# Fitting a minibinder to a DUF3775 domain

How can a small protein cover greasy side chains and exposed backbone while accommodating the charges around them? This site on a DUF3775 domain-containing protein from Hyphomicrobiales poses that problem for a 65-residue minibinder. All structures and changes in binding here are computed, and none has been checked by experiment.

Target: MENTMTELAELGIATRKVCFILSKARQFDAKEGVTDPGSGSNAIDDGMVDVLEDDRSDPVEQELKSFIQDLDIDEQVDLVALAWLGRGDGAIGDWSRLQSDARYAHNTRTAAYLMGLPLLADYLAEGLSLFGESCEDFDAE

Starting binder: PPPPRWEIQAALIRMIYRFLLQIVRERARETGDPAEVRALLRRAKEIVRELDKLIDPFDDDAEAQ

Here is the predicted structure of the unmutated complex.
């Protein structure tokens, strides 16, 4: 007898919303000067000294923060759980536990917490992959 | 009021990641071997991933008051 897949894992936030967040997280990381080593640009070398003095009025940062804050609480919980799954806190079979942990931890600072993770985009991509989803077909800006 | 503990931790981890990426960039200029560069980048991300697990969103922060 097979376990039903609905008892093991079910992602409650639409893949396109996750892909939008992932796209904006990569834009935010680029503005912070956290870029892949393959980039030929060094015009922001001095930016490393200023990283702790973030200006919270950054339009990309505000757009991403607002988008996450406008999600339903259940969606915000699943977004955090998905990031933790992609971070390696558990396997796909631990999804229920990760959801419960994220719901217990949920507060008004969830968006700020997620945006503070330097690898958020990587975590979301990996988490989606474990659900068999990807952002390959996403027409992101 | 002081920033929440997890915000300070996240900022430090981001600085560590930027430092690790600097090392990867320097090696990329020297080696010319894309496989070596990819391995170093993967290792840098693994280090940051382990550090991120130390952030606890339940920790006391200014909002908890």
């Amino acid at each position: 007898m097979e376990n039903t897949m609905t008892e093991l894992a079910e992602l409650g936030i639409a893949t396109r919303k996750v892909c939008f967040i992932l796209s904006k997280a990569r834009q935010f990381d680029a503005k912070e000067g956290v870029t892949d080593p393959g980039s030929g640009s060094n015009a922001i070398d001095d930016g490393m000294v200023d990283v702790l003095e973030d200006d919270r009025s950054d339009p990309v940062e505000q757009e991403l923060k607002s988008f996450i804050q406008d999600l339903d609480i259940d969606e915000q919980v699943d977004l955090v759980a998905l990031a933790w799954l992609g971070r390696g806190d558990g396997a796909i079979g631990d999804w229920s536990r990760l959801q419960s942990d994220a719901r217990y931890a949920h507060n008004t600072r969830t968006a700020a917490y997620l945006m503070g993770l330097p690898l958020l985009a990587d975590y979301l991509a990996e988490g989606l992959s474990l659900f068999g989803e990807s952002c390959e077909d996403f027409d992101a800006e | 009021p002081p920033p929440p503990r997890w915000e300070i931790q996240a900022a430090l981890i981001r600085m560590i990641y930027r430092f690790l990426l600097q090392i990867v960039r320097e090696r990329a200029r020297e080696t010319g071997d894309p496989a070596e560069v990819r391995a170093l980048l993967r290792r840098a991300k693994e280090i940051v991933r382990e550090l991120d697990k130390l952030i606890d969103p339940f920790d006391d922060d200014a909002e908890a008051q």

The binder's two helices lie across target G116, P118 and L119, while its trailing loop reaches target W84 and Y104. Each variant mutates the incumbent, the best binder so far.

## Y17V/L21E

Binder Y17 rests on target P118 and L119, and binder L21 grazes target V34. Does binding rise after Y17V/L21E?

Result: No, predicted binding falls. V17 keeps only target P118, E21 finds no lasting partner, and the binder shifts. Losing the ring may matter, but either mutation could be responsible.

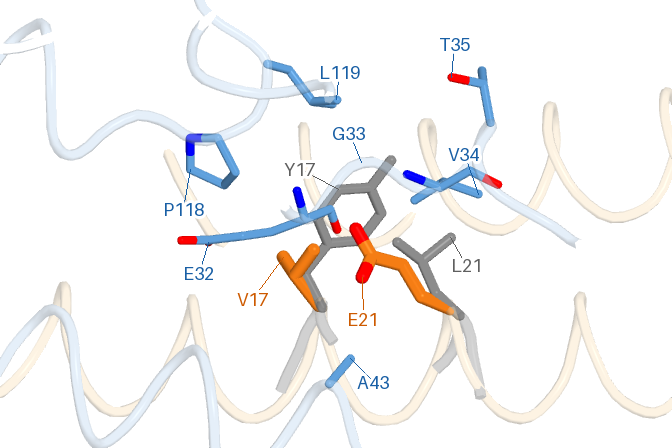
Y17V/L21E, with old side chains gray, new ones orange, and target residues, including V34, P118 and L119, blue. Each close-up shows one of several predicted models, with close polar atoms joined by dashes; a bond that most other predictions lack is treated as absent in the text.

## E63A

Binder E63, in the tail, has no stable target contact. Does E63A strengthen the hold?

Result: No, modelled binding stays roughly where it was. Alanine is equally unengaged, and the starting design remains the incumbent.

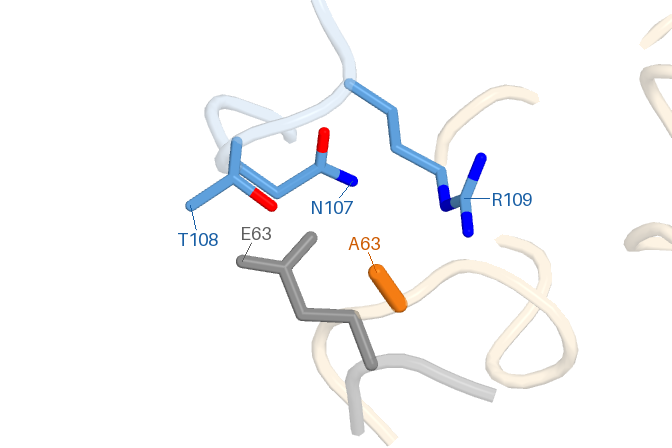
E63A near target N107, T108 and R109.

## D56R/F58N

In the binder's loop, D56 lacks a steady partner and F58 lies against target Y104 and A105. If we make D56R/F58N, do we lose affinity?

Result: No, we gain predicted affinity, and both mutations carry forward. N58 touches only target A105, and R56 has no lasting contact in this model, so the contacts do not explain the gain.

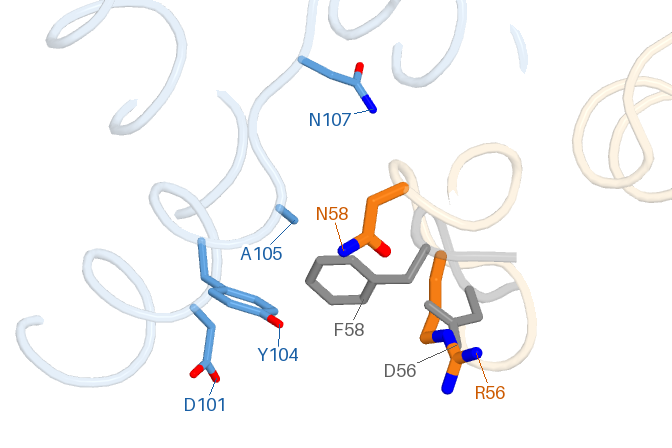
D56R/F58N with target D101, Y104, A105 and N107.

## K53N

Binder K53, just past the second helix, leans on target R87. How does K53N change binding?

Result: It erodes computed binding. N53 only brushes target R87 and D89, the binder moves, and its Y17 and L21 leave target V34. Lysine's long hydrocarbon stem probably offers support that asparagine cannot.

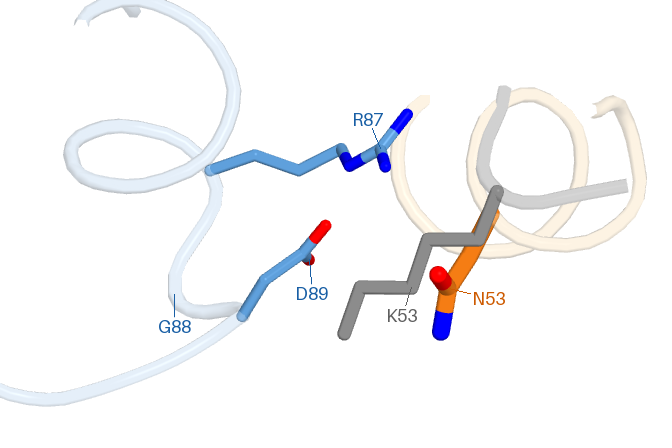
K53N beside target R87, G88 and D89.

## L21R/R49L

Binder L21, on the first helix, now touches target V34, while binder R49, on the second, meets target R87. Does L21R/R49L help, hurt or make no difference?

Result: It hurts predicted binding badly. R21 hydrogen-bonds to the backbone of target D29, and L49 contacts target R87 and Y123. However, the binder shifts, losing packing elsewhere against target V34, L117 and P118. That may explain the drop, though neither mutation can be singled out.

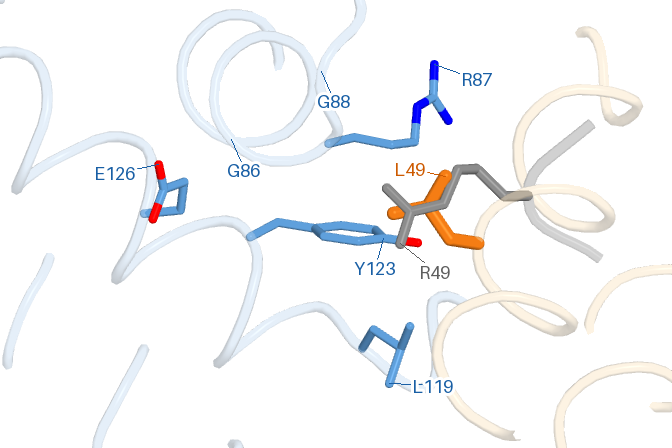
R49L among target residues including R87, L119 and Y123.

## K45N/D60W

Binder K45, on the second helix, lies on target L119 and forms a salt bridge with target D122. Binder D60, in the loop, is unengaged. Does binding rise after K45N/D60W?

Result: No, it is predicted to fall. N45 keeps target L119 but loses the bridge, and W60 finds no partner. The binder repositions and gains contacts elsewhere, which may not repay the lost charge pair.

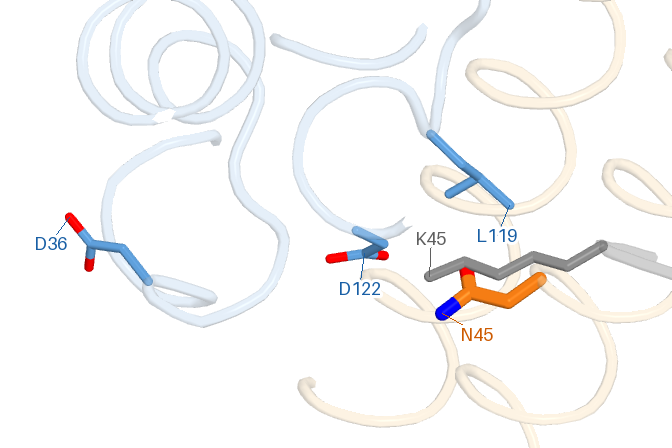
K45N with target D36, L119 and D122.

## K45Y

The incumbent retains K45 against target L119 and D122. Does K45Y tighten its grip?

Result: No, modelled binding weakens. Tyrosine touches both residues without a salt bridge, and the first helix loses some packing. Both replacements at this position remove a positive charge, suggesting that the charge matters.

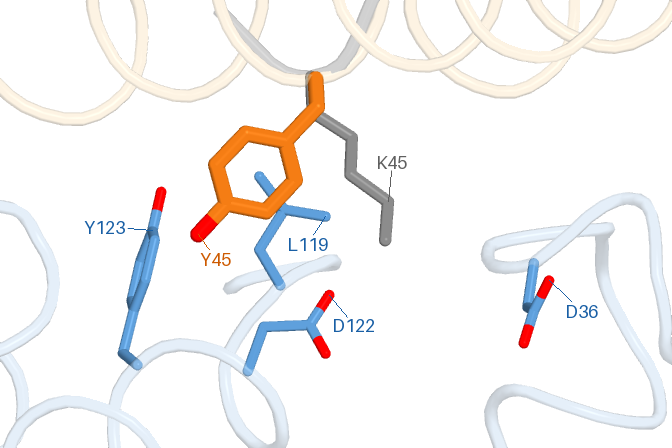
K45Y with target D36, L119, D122 and Y123.

## A10F

Binder A10, on the first helix, sits against target G116. Does A10F cost affinity?

Result: No, predicted affinity grows, and F10 joins the incumbent. Its ring spans target Y113, G116 and L117, and binder R14 gains a hydrogen bond to the backbone of target L117. Glycine has no side chain, so it probably leaves room that the ring fills.

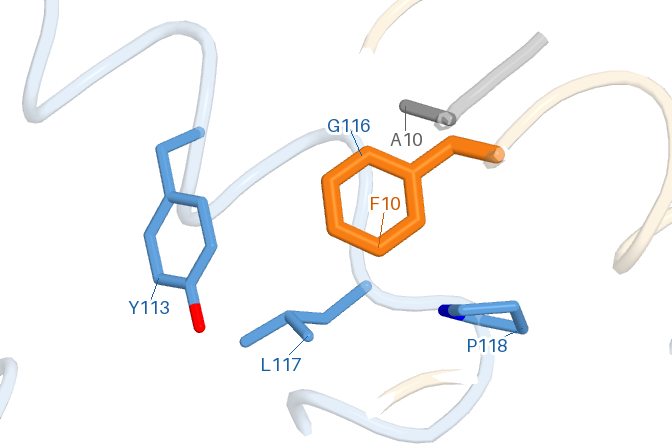
A10F against target Y113, G116, L117 and P118.

## F10W

Binder F10 now covers target Y113, G116 and L117. What does F10W do to binding?

Result: It sharply erodes computed binding. W10 keeps only target G116, binder W6 loses target Y113, and binder R14 loses its new hydrogen bond. The space seems to suit one ring, with alanine too small and tryptophan too bulky.

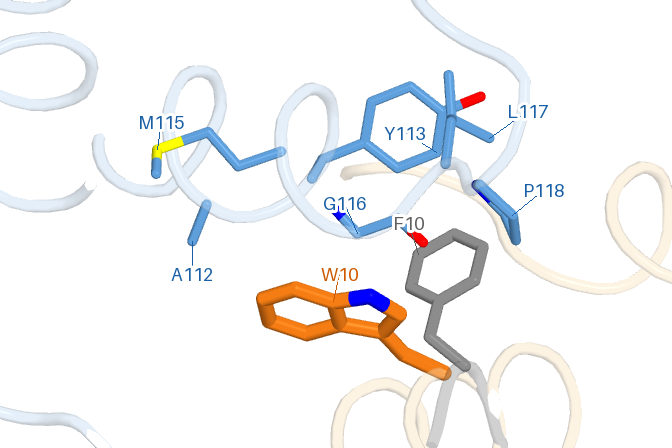
F10W among target residues including Y113, G116 and L117.

## M15A

Binder M15, on the first helix, makes no consistent target contact. Is M15A helpful, harmful or neutral?

Result: Neutral in the prediction, so M15 stays. Alanine also lacks a partner, and contacts gained elsewhere bring no clear benefit.

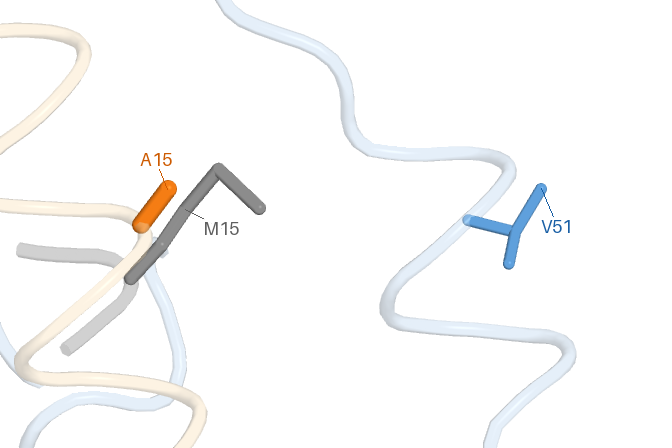
M15A near target V51.

## R42E

Binder R42, on the second helix, does not engage the target. Does binding rise after R42E?

Result: No, predicted binding stays flat, and the incumbent stands. E42 is unengaged too, which likely explains why reversing the charge matters little.

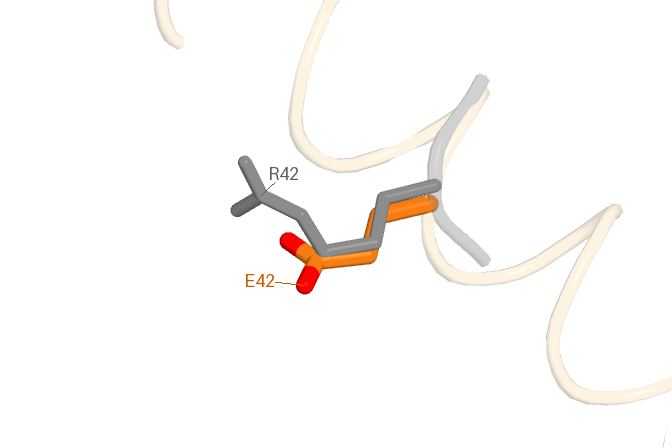
R42E, with no target residue close enough to draw.

## L54G

Binder L54, early in the loop, has no regular target partner. Does L54G strengthen the hold?

Result: Yes, modelled binding strengthens, and G54 is kept. It only skims target R87 and D89, but binder P4 gains target R109, binder F10 reaches target P118, and binder R49 moves its hydrogen bond from the backbone of target R87 to that of G86. Glycine's flexibility may let the loop settle more comfortably.

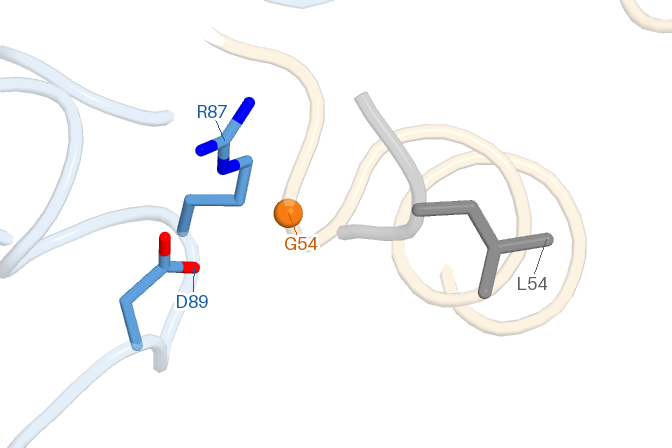
L54G near target R87 and D89, with the old binder laid onto the new pose.

## D52Q/R56P

Binder D52, ending the second helix, salt-bridges target R87, hydrogen-bonds to target Y123 and touches target P118. Binder R56 now rests on target W84 and pairs with target D101, near the like-charged target R97. If we make D52Q/R56P, do we lose affinity?

Result: No, predicted affinity holds, though the incumbent is not replaced. Both salt bridges vanish and P56 makes only glancing contacts. Q52 retains aspartate's hydrogen bonds and adds one to the backbone of target P118, so gains and losses may cancel.

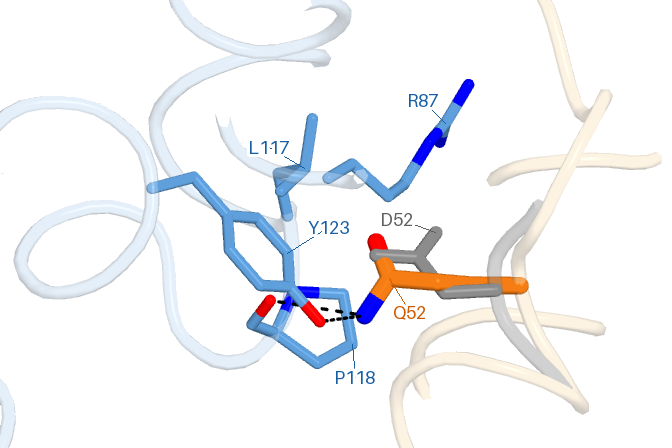
D52Q with target R87, L117, P118 and Y123.

## L41F

Binder L41, on the second helix, meets target loop residues D36 and P37. How does L41F affect binding?

Result: It leaves computed binding about as it is, and L41 stays. Phenylalanine touches the same pair, so its extra bulk apparently adds little.

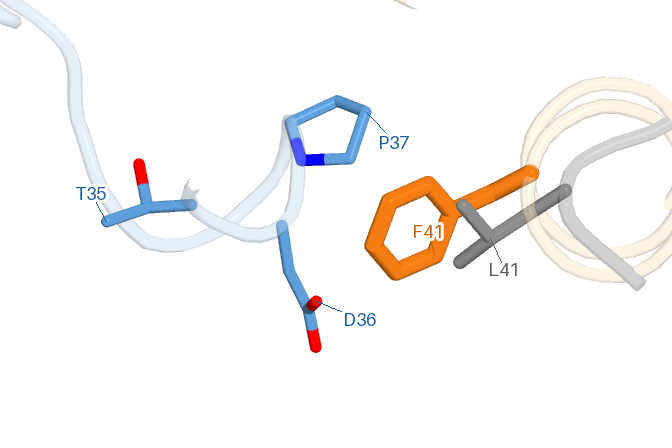
L41F beside target T35, D36 and P37.

## Y17V

Binder Y17 now contacts target V34 and L119 and hydrogen-bonds to target D36. Does Y17V alone help, hurt or change nothing?

Result: It hurts predicted binding. Valine keeps none of these contacts, and binder R25 slips off target P37. Tyrosine's reach and hydroxyl probably both contribute.

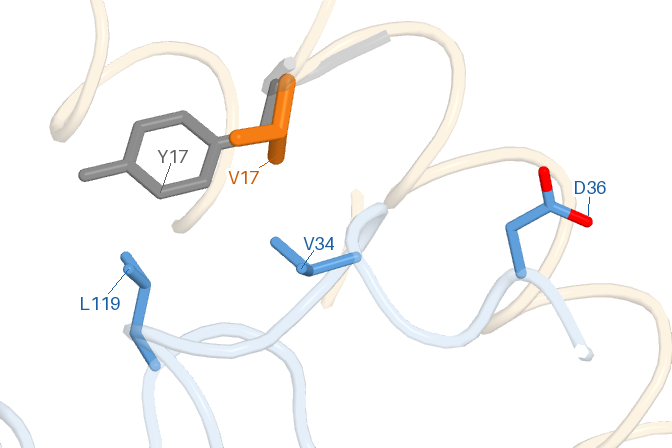
Y17V with target V34, D36 and L119.

## R56H/N58Y

Binder R56 engages target W84 and D101, and binder N58 touches target A105. Does binding rise after R56H/N58Y?

Result: No, it falls in the model. H56 keeps only target W84, and Y58 adds no new partner. Losing target D101 may contribute, but the variant with P56 tolerated that loss, so the aromatic residue at 58 could also be responsible.

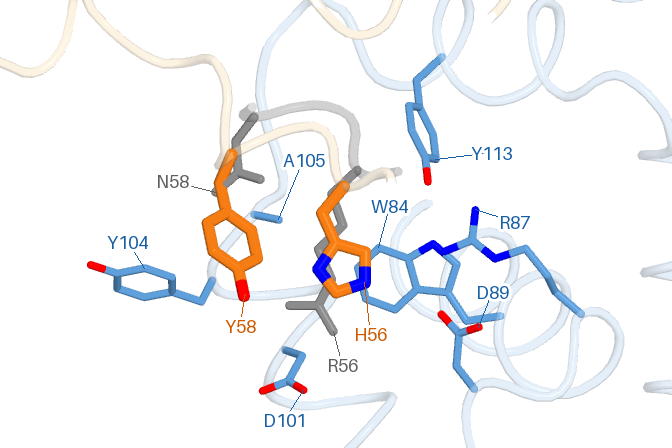
R56H/N58Y among target residues including W84, D101 and A105.

## Which design comes out best?

The final incumbent carries A10F/L54G/D56R/F58N. It is predicted to bind far better than the starting design, with a confidently modelled interface.

Final binder: PPPPRWEIQFALIRMIYRFLLQIVRERARETGDPAEVRALLRRAKEIVRELDKGIRPNDDDAEAQ

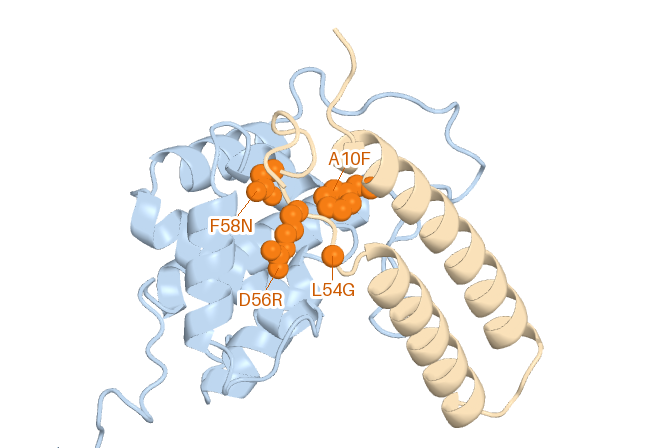
The final complex, with the target pale blue, the binder pale orange and side chains that differ from the start as orange spheres.

## What does this target want from a binder?

The predictions favor a hydrophobic center, with binder W6, F10, I13 and V48 covering the target stretch from Y113 to L119 while binder R14 hydrogen-bonds to its backbone. Of these, only position 10 is varied, and there phenylalanine beats both alanine and tryptophan.

Around that center, they favor tyrosine at binder position 17 to reach target V34, D36 and L119, and a positive lysine at 45 to pair with target D36 and D122. Near target R87, the best model has binder R49, a hydrogen-bonding residue at 52, a long lysine at 53 and glycine at 54. Binder R56 and N58 are supported only as a pair.

The predictions argue against shortening binder residues 17 or 53, removing the charge at 45, and especially against F10W or the combination L21R/R49L. The mutations tried at binder positions 15, 41, 42 and 63 make little computed difference.